Interviewer: How does the starting minibinder sit on bacterial phosphopantetheine adenylyltransferase? Here are both chains.

Target: MRCAVYPGSFDPVTFGHLDIIQRASKLADRIVVGIAAHSGKTPLFTVAERIDLLNEVLKETPLPGKCEVVVEGFDTLLIHFMNKHKAQMVIRGVRQYSDFEYEAQMSALNAKLSNRDIETVFLAANPEYQSIASRFIKQVAQLGGDVSPFVPPQIVAALNKKA

Starting binder: SDDFDYDSEEGFSEDFKLFIELAKALKDEDKDKIKELMKKMGLNVTEDIVELMIRIFKKEAEEEYEEGLEGGYILFNMLNGVDN

The two are predicted to dock like this:
């Protein structure tokens, strides 16, 4: 069984994240979506809320492969979280070329730290989703903007409740 | 512990406290302390890894930040591939 970890803040999950999950489902038998517990000082949603929201969204997200997707929070090193789940791959979305140099350096570091037991798989963002970042979505929602082009309806509802 | 409540206001896990200490050691370029803290995190690192970590962290923390907790968040996101 091939298991992958997809780490992120998911505060909140966006269509860009879902696109990556759907495409990664063709690469692995199991994906652990890792909710980063310490991605920022003032998260909009708690880890528990992000887990619940992502599970709600995933119920209505078709997967092209026969892949189990599970959601779990973590506050450890990524390599320890991957070892906990016996994951061999970490999935990273890349939105812009300028991000790739940094991501390649982090991939090399994680490979060295894991004695090369972990591979980083980069998935380039589809152009449709390259401008979507959770921080931007939060700012748009705060200003009363319509975020429905960027996030699923469950997330729109959750953002409106926080407003 | 596996039962730690990530959403609790009572404090940080032992692992995240290590990220805070490690961020300070990286800012100070204290190679011996970096190796010590990485070993507490279960990792034996070579000199070239330590130098790579210092270089990347100082570039990421180049912007203004308050010492301590802010460094911990920066380092956590850096090492765990987390961005927004």
């Amino acid at each position: 069984m091939r298991c992958a970890v997809y780490p992120g803040s998911f505060d909140p999950v966006t269509f860009g994240h879902l696109d990556i999950i759907q495409r990664a489902s063709k690469l692995a038998d199991r994906i652990v979506v890792g909710i980063a517990a310490h991605s920022g000082k003032t998260p909009l949603f708690t880890v528990a809320e992000r887990i619940d929201l992502l599970n709600e969204v995933l119920k209505e997200t078709p997967l092209p492969g026969k892949c189990e997707v599970v959601v779990e929070g973590f506050d450890t090193l990524l390599i320890h979280f991957m070892n906990k789940h016996k994951a061999q791959m970490v999935i990273r979305g890349v939105r812009q070329y300028s991000d790739f140099e940094y991501e390649a350096q982090m991939s090399a570091l994680n490979a060295k730290l894991s004695n090369r037991d972990i591979e980083t798989v980069f998935l380039a963002a589809n152009p449709e989703y390259q401008s979507i970042a959770s921080r931007f979505i939060k700012q748009v929602a705060q200003l009363g903007g319509d975020v429905s082009p960027f996030v699923p309806p469950q997330i729109v509802a959750a953002l409106n409740k926080k407003a | 512990s596996d039962d730690f409540d990530y959403d609790s206001e009572e404090g940080f896990s032992e692992d995240f406290k290590l990220f805070i200490e490690l961020a300070k050691a990286l800012k100070d370029e204290d190679k011996d302390k970096i190796k010590e803290l990485m070993k507490k995190m279960g990792l034996n690192v070579t000199e070239d890894i330590v130098e790579l970590m210092i270089r990347i962290f100082k570039k990421e923390a180049e912007e203004e930040y308050e010492e301590g907790l802010e460094g911990g968040y920066i380092l956590f996101n850096m090492l765990n591939g987390v961005d927004n």

Designer: The binder's fourth helix and tail lie along target residues 36–41 and 74–78, while its third helix rests against the target helix bearing Y102, M106, L109 and K112. All structures and outcomes here come from prediction, not measurement, and real binding could differ.

Interviewer: Each mutant faces the incumbent, the best binder so far. Take the swaps S13Y and I56D. Loop residue S13 hydrogen-bonds to target D75, and I56, in helix 3, touches target M106.

Designer: Computed binding goes down. The pose shifts, and Y13 has no steady partner. D56 still meets target M106, where a charge against a greasy side chain is plausibly costly, though either swap could be responsible.

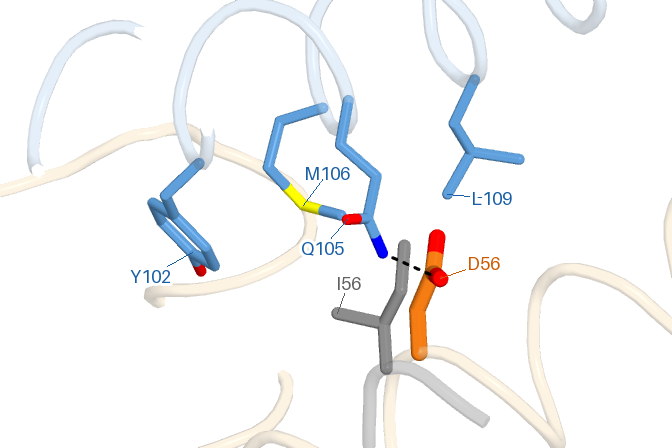
I56D near target Y102, Q105, M106 and L109, with the old side chain gray, the new one orange and target residues blue. Dashes in these pictures mark polar contacts in a single prediction; only those that persist from model to model count as bonds in the text.

Interviewer: What about I56M with V82Y? In the tail, V82 nestles against target G8, S9 and A36.

Designer: Predicted binding is about the same. M56 adds target L109, and Y82 trades target S9 for R92, but binder M78 leaves target M106. Gains and losses may cancel.

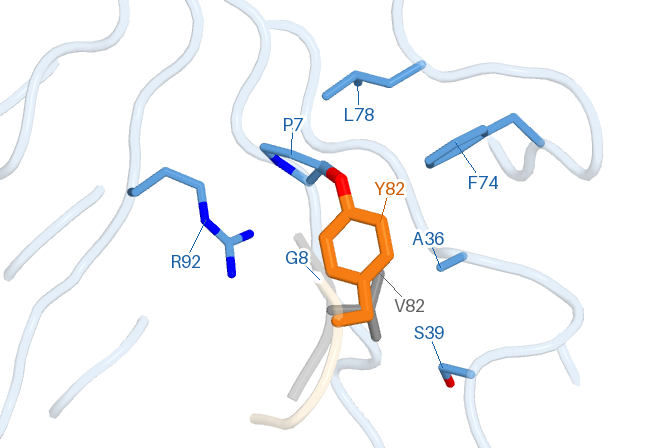
V82Y among target G8, A36 and R92.

Interviewer: E70K reverses a helix 4 charge that forms a salt bridge with target K41.

Designer: Computed binding hardly moves. K70 has no lasting contact, while binder N44 picks up target K112 and L113. The bridge seems dispensable, as exposed ones often are.

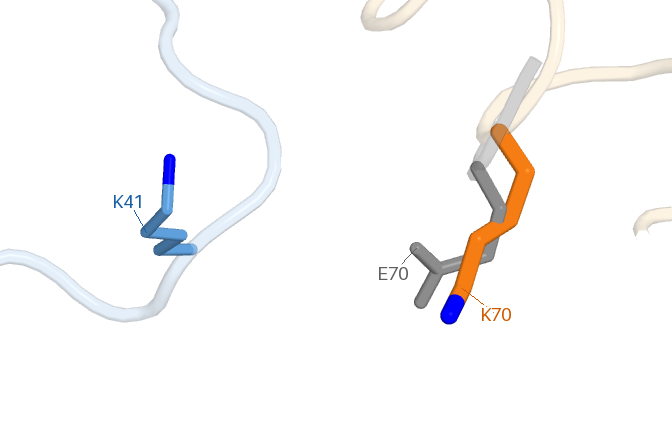
E70K beside target K41.

Interviewer: And F16K, where the helix 1 ring leans on target H38?

Designer: That is predicted to destabilize the complex. Lysine only grazes the histidine, and binder N77 loses its hydrogen bond to the target S39 backbone. A flat ring probably supports this loop better than a flexible, charged chain.

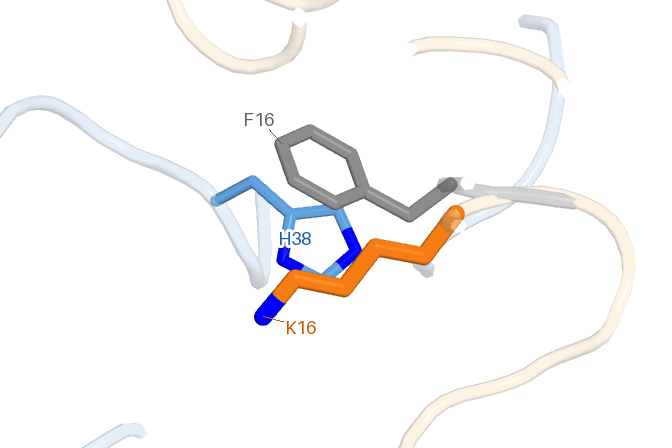
F16K beside target H38.

Interviewer: D15, also in helix 1, touches target T76 and sits near the like charge of target D75. What does D15L do?

Designer: It leaves predicted binding much as it was. Leucine keeps the T76 contact without the repulsion, but binder M41 loses its backbone hydrogen bond to target H80, and some nearby packing goes, perhaps offsetting any relief.

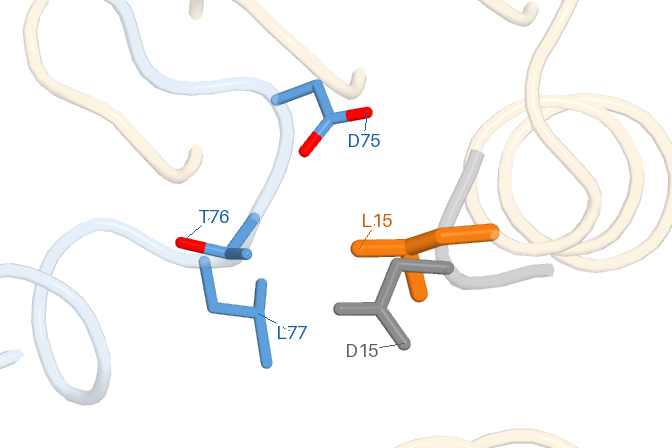
D15L near target D75, T76 and L77.

Interviewer: In helix 3, R55 brushes target Q105 and I56 meets target M106. How do R55M and I56T fare together?

Designer: There is no real change in computed binding. M55 has no regular partner, and T56 retains target M106. Position 56 appears to tolerate several uncharged side chains.

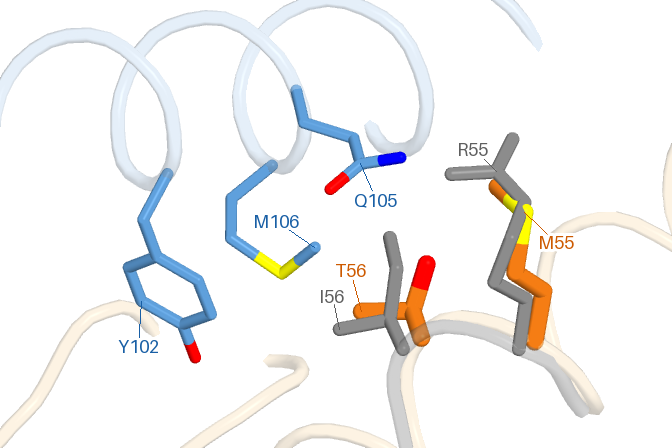
I56T and R55M near target Y102, Q105 and M106.

Interviewer: F12L replaces a loop ring that lies against target H38.

Designer: The mutant is predicted to bind about as tightly as the incumbent. Leucine lets go of the histidine, so this ring seems to matter less than binder F16.

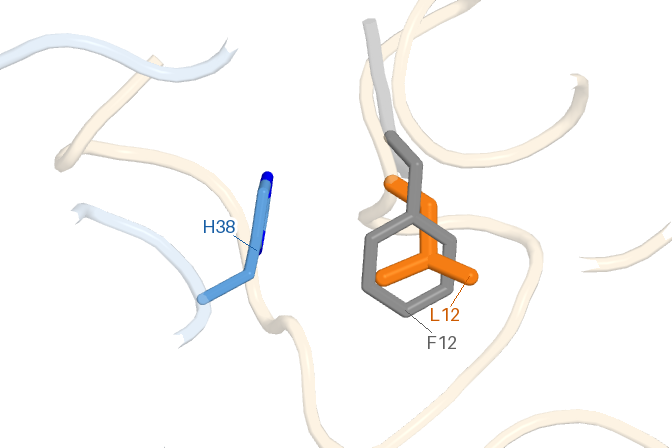
F12L beside target H38.

Interviewer: Suppose F16E comes with V82M, changing the ring on target H38 and the valine by target G8, S9 and A36.

Designer: The pair is predicted to bind more weakly. E16 hydrogen-bonds to target H38 but brings a negative charge near target D75, while M82 trades target S9 for P7. Given F16K, losing the ring is a likely cause, though the swaps aren't separated.

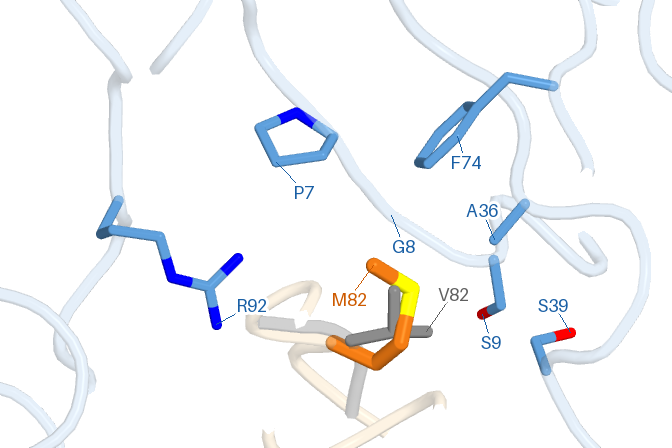
V82M among target P7, G8, S9 and A36.

Interviewer: Consider L52M with N80E. L52, in helix 3, contacts target L109. N80, in helix 4, fits against target F74, L77 and L78 and hydrogen-bonds to the backbone of target T76 and L78.

Designer: Down goes computed binding, and the model cannot place this mutant with confidence, so its contacts are unknown. Asparagine's amide both donates and accepts hydrogen bonds, whereas glutamate is longer, charged and only accepts. That could spoil the backbone pairing.

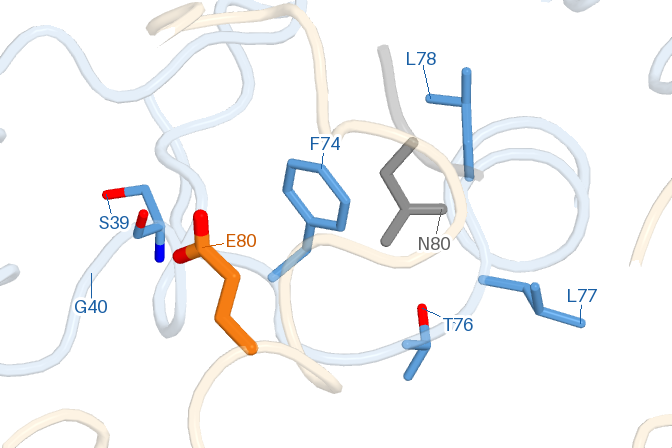
N80E laid onto the earlier design's pose, near target F74, T76, L77 and L78.

Interviewer: What if L52M is paired with E60P, at a helix 3 glutamate touching target Y102?

Designer: Predicted binding holds level. M52 reaches both target L109 and K112, P60 has no steady contact, and binder N44 engages target K112 and L113. Methionine's acceptability here points toward N80E as the previous mutant's problem.

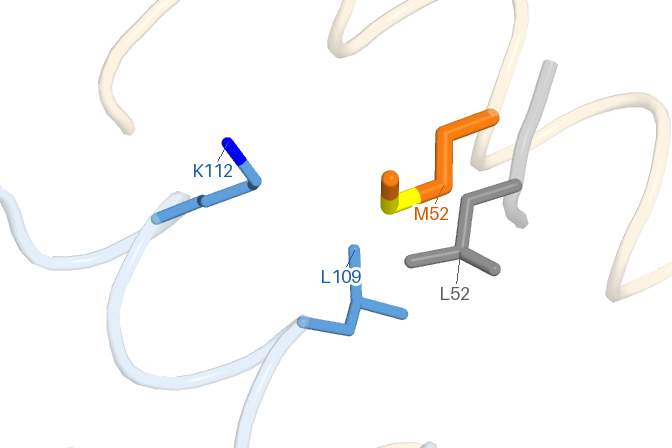
L52M beside target L109 and K112.

Interviewer: S13K and G81Q alter the serine bonded to target D75 and a tail glycine whose backbone hydrogen-bonds to target R92.

Designer: Computed binding goes up, and this mutant becomes the incumbent. Q81 keeps the backbone bond, fits against target L78 and M106, and hydrogen-bonds to target E103 and N110. Binder N44 also gains target K112 and L113. K13 has no steady partner, so glutamine filling vacant space is the likelier explanation, though it isn't isolated.

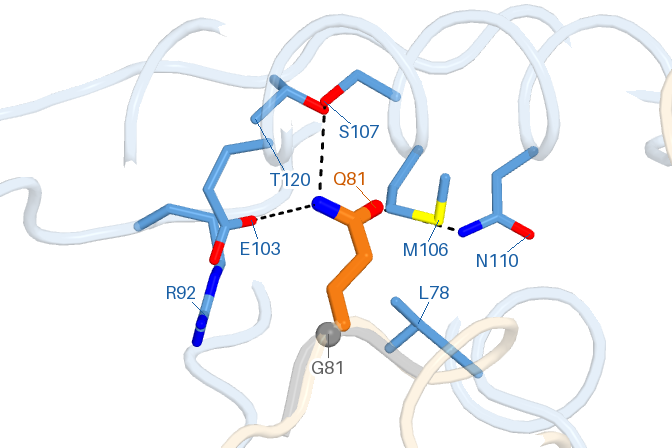
G81Q among target L78, R92, E103, M106 and N110.

Interviewer: In this incumbent, F76 of helix 4 lies against target A36, H38, S39 and D75. What follows from F76M?

Designer: The swap is predicted to destabilize the complex. Methionine holds only target H38 and D75, and binder N44 loses its hydrogen bonds. The broad ring probably fills this site as a slim chain cannot.

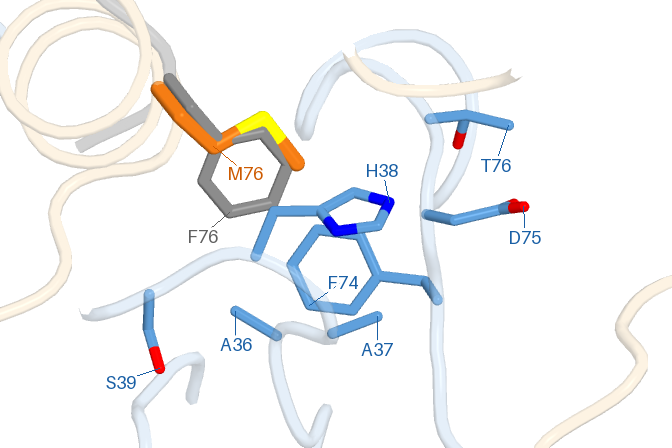
F76M among target A36, H38, S39 and D75.

Interviewer: E47D shortens a helix 3 residue that has no steady contact with the target.

Designer: This mutant is predicted to bind more tightly and takes over as incumbent. D47 has no partner either. Elsewhere, binder K59 gains a salt bridge to target E101, binder L43 reaches target H80 and binder Q81 reaches target S107, while binder N44 lets go. Any effect seems indirect, and the contacts don't reveal its cause.

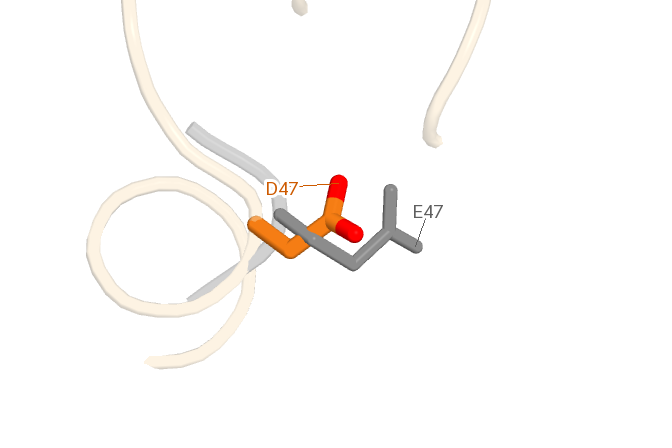
E47D, with no target residue close enough to be drawn.

Interviewer: How about Y73I with D83P? Y73, in helix 4, covers target H38, G40 and K41. D83, in the tail, forms salt bridges with target R92 and R95 but lies near target E103.

Designer: Together they are predicted to stabilize the complex, and both are carried forward. I73 keeps target G40 and K41, and P83 rests against target R92. Proline may stiffen the tail and relieve repulsion enough to outweigh the lost bridges, but neither swap can take the credit alone.

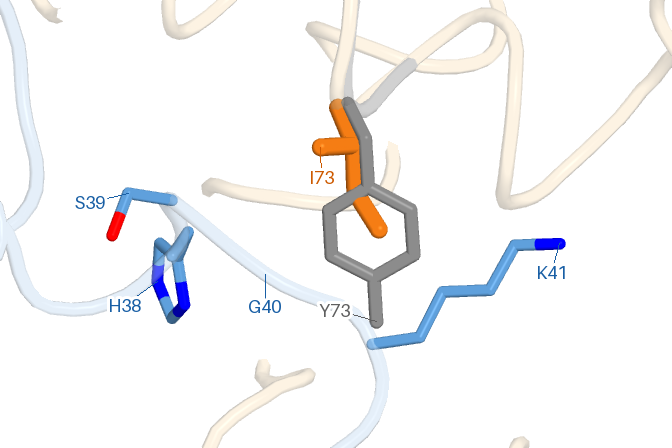
Y73I near target H38, G40 and K41.

Interviewer: M41, in helix 2, touches target L77, and its backbone hydrogen-bonds to target H80. What happens with M41L?

Designer: Computed binding goes down sharply. The backbone bond survives, but leucine misses target L77. Binder L43 also leaves target H80, and binder D48 loses its salt bridge to target K112, despite some gains elsewhere. Methionine's longer, unbranched chain probably reaches where leucine cannot.

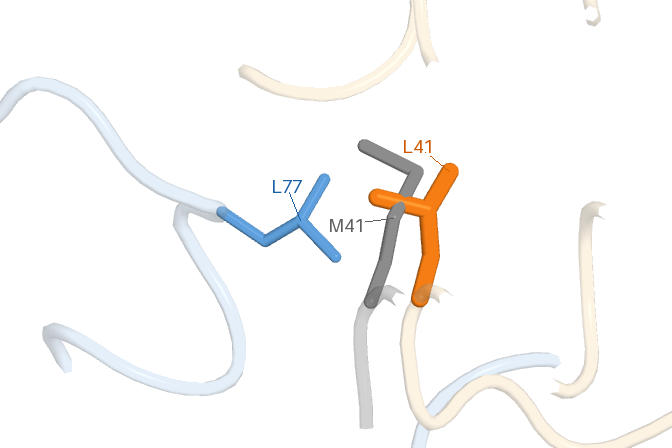
M41L beside target L77.

Interviewer: Which design comes out best overall?

Designer: The one carrying S13K, E47D, Y73I, G81Q and D83P. It is predicted to bind far more tightly than the start, with a confidently modelled interface.

Its sequence is: SDDFDYDSEEGFKEDFKLFIELAKALKDEDKDKIKELMKKMGLNVTDDIVELMIRIFKKEAEEEYEEGLEGGIILFNMLNQVPN

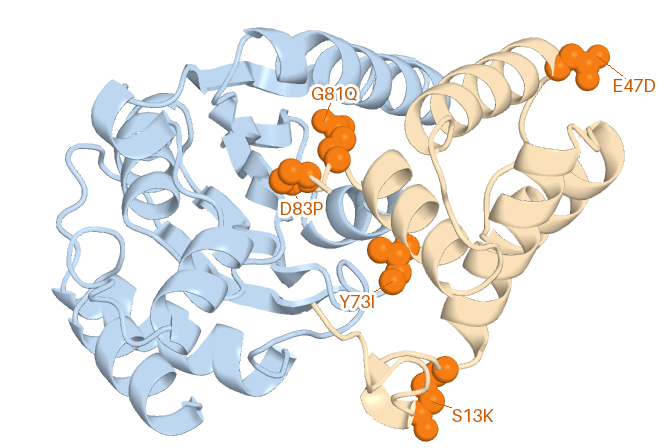
The whole final complex, with the target pale blue, the binder pale orange and side chains that differ from the start as orange spheres.

Interviewer: So what does this target want from a binder?

Designer: The predictions favor aromatic rings at binder 16 and 76 around target H38, methionine at 41 against target L77, and probably asparagine at 80 for the target backbone. Nonpolar residues at binder 43, 49, 52 and 53 cover target L109 and L113, with an uncharged neighbour at 56. Glutamine at 81 offers both packing and hydrogen bonds, and isoleucine at 73 and proline at 83 are favored as a pair. Aspartate at 47 helps for unclear reasons, while binder 12, 15 and 70 look tolerant.

The predictions argue against leucine at 41, methionine at 76 and a charge at 16, and less certainly against acids at 56 and 80. Close fit seems to count for more than exposed salt bridges.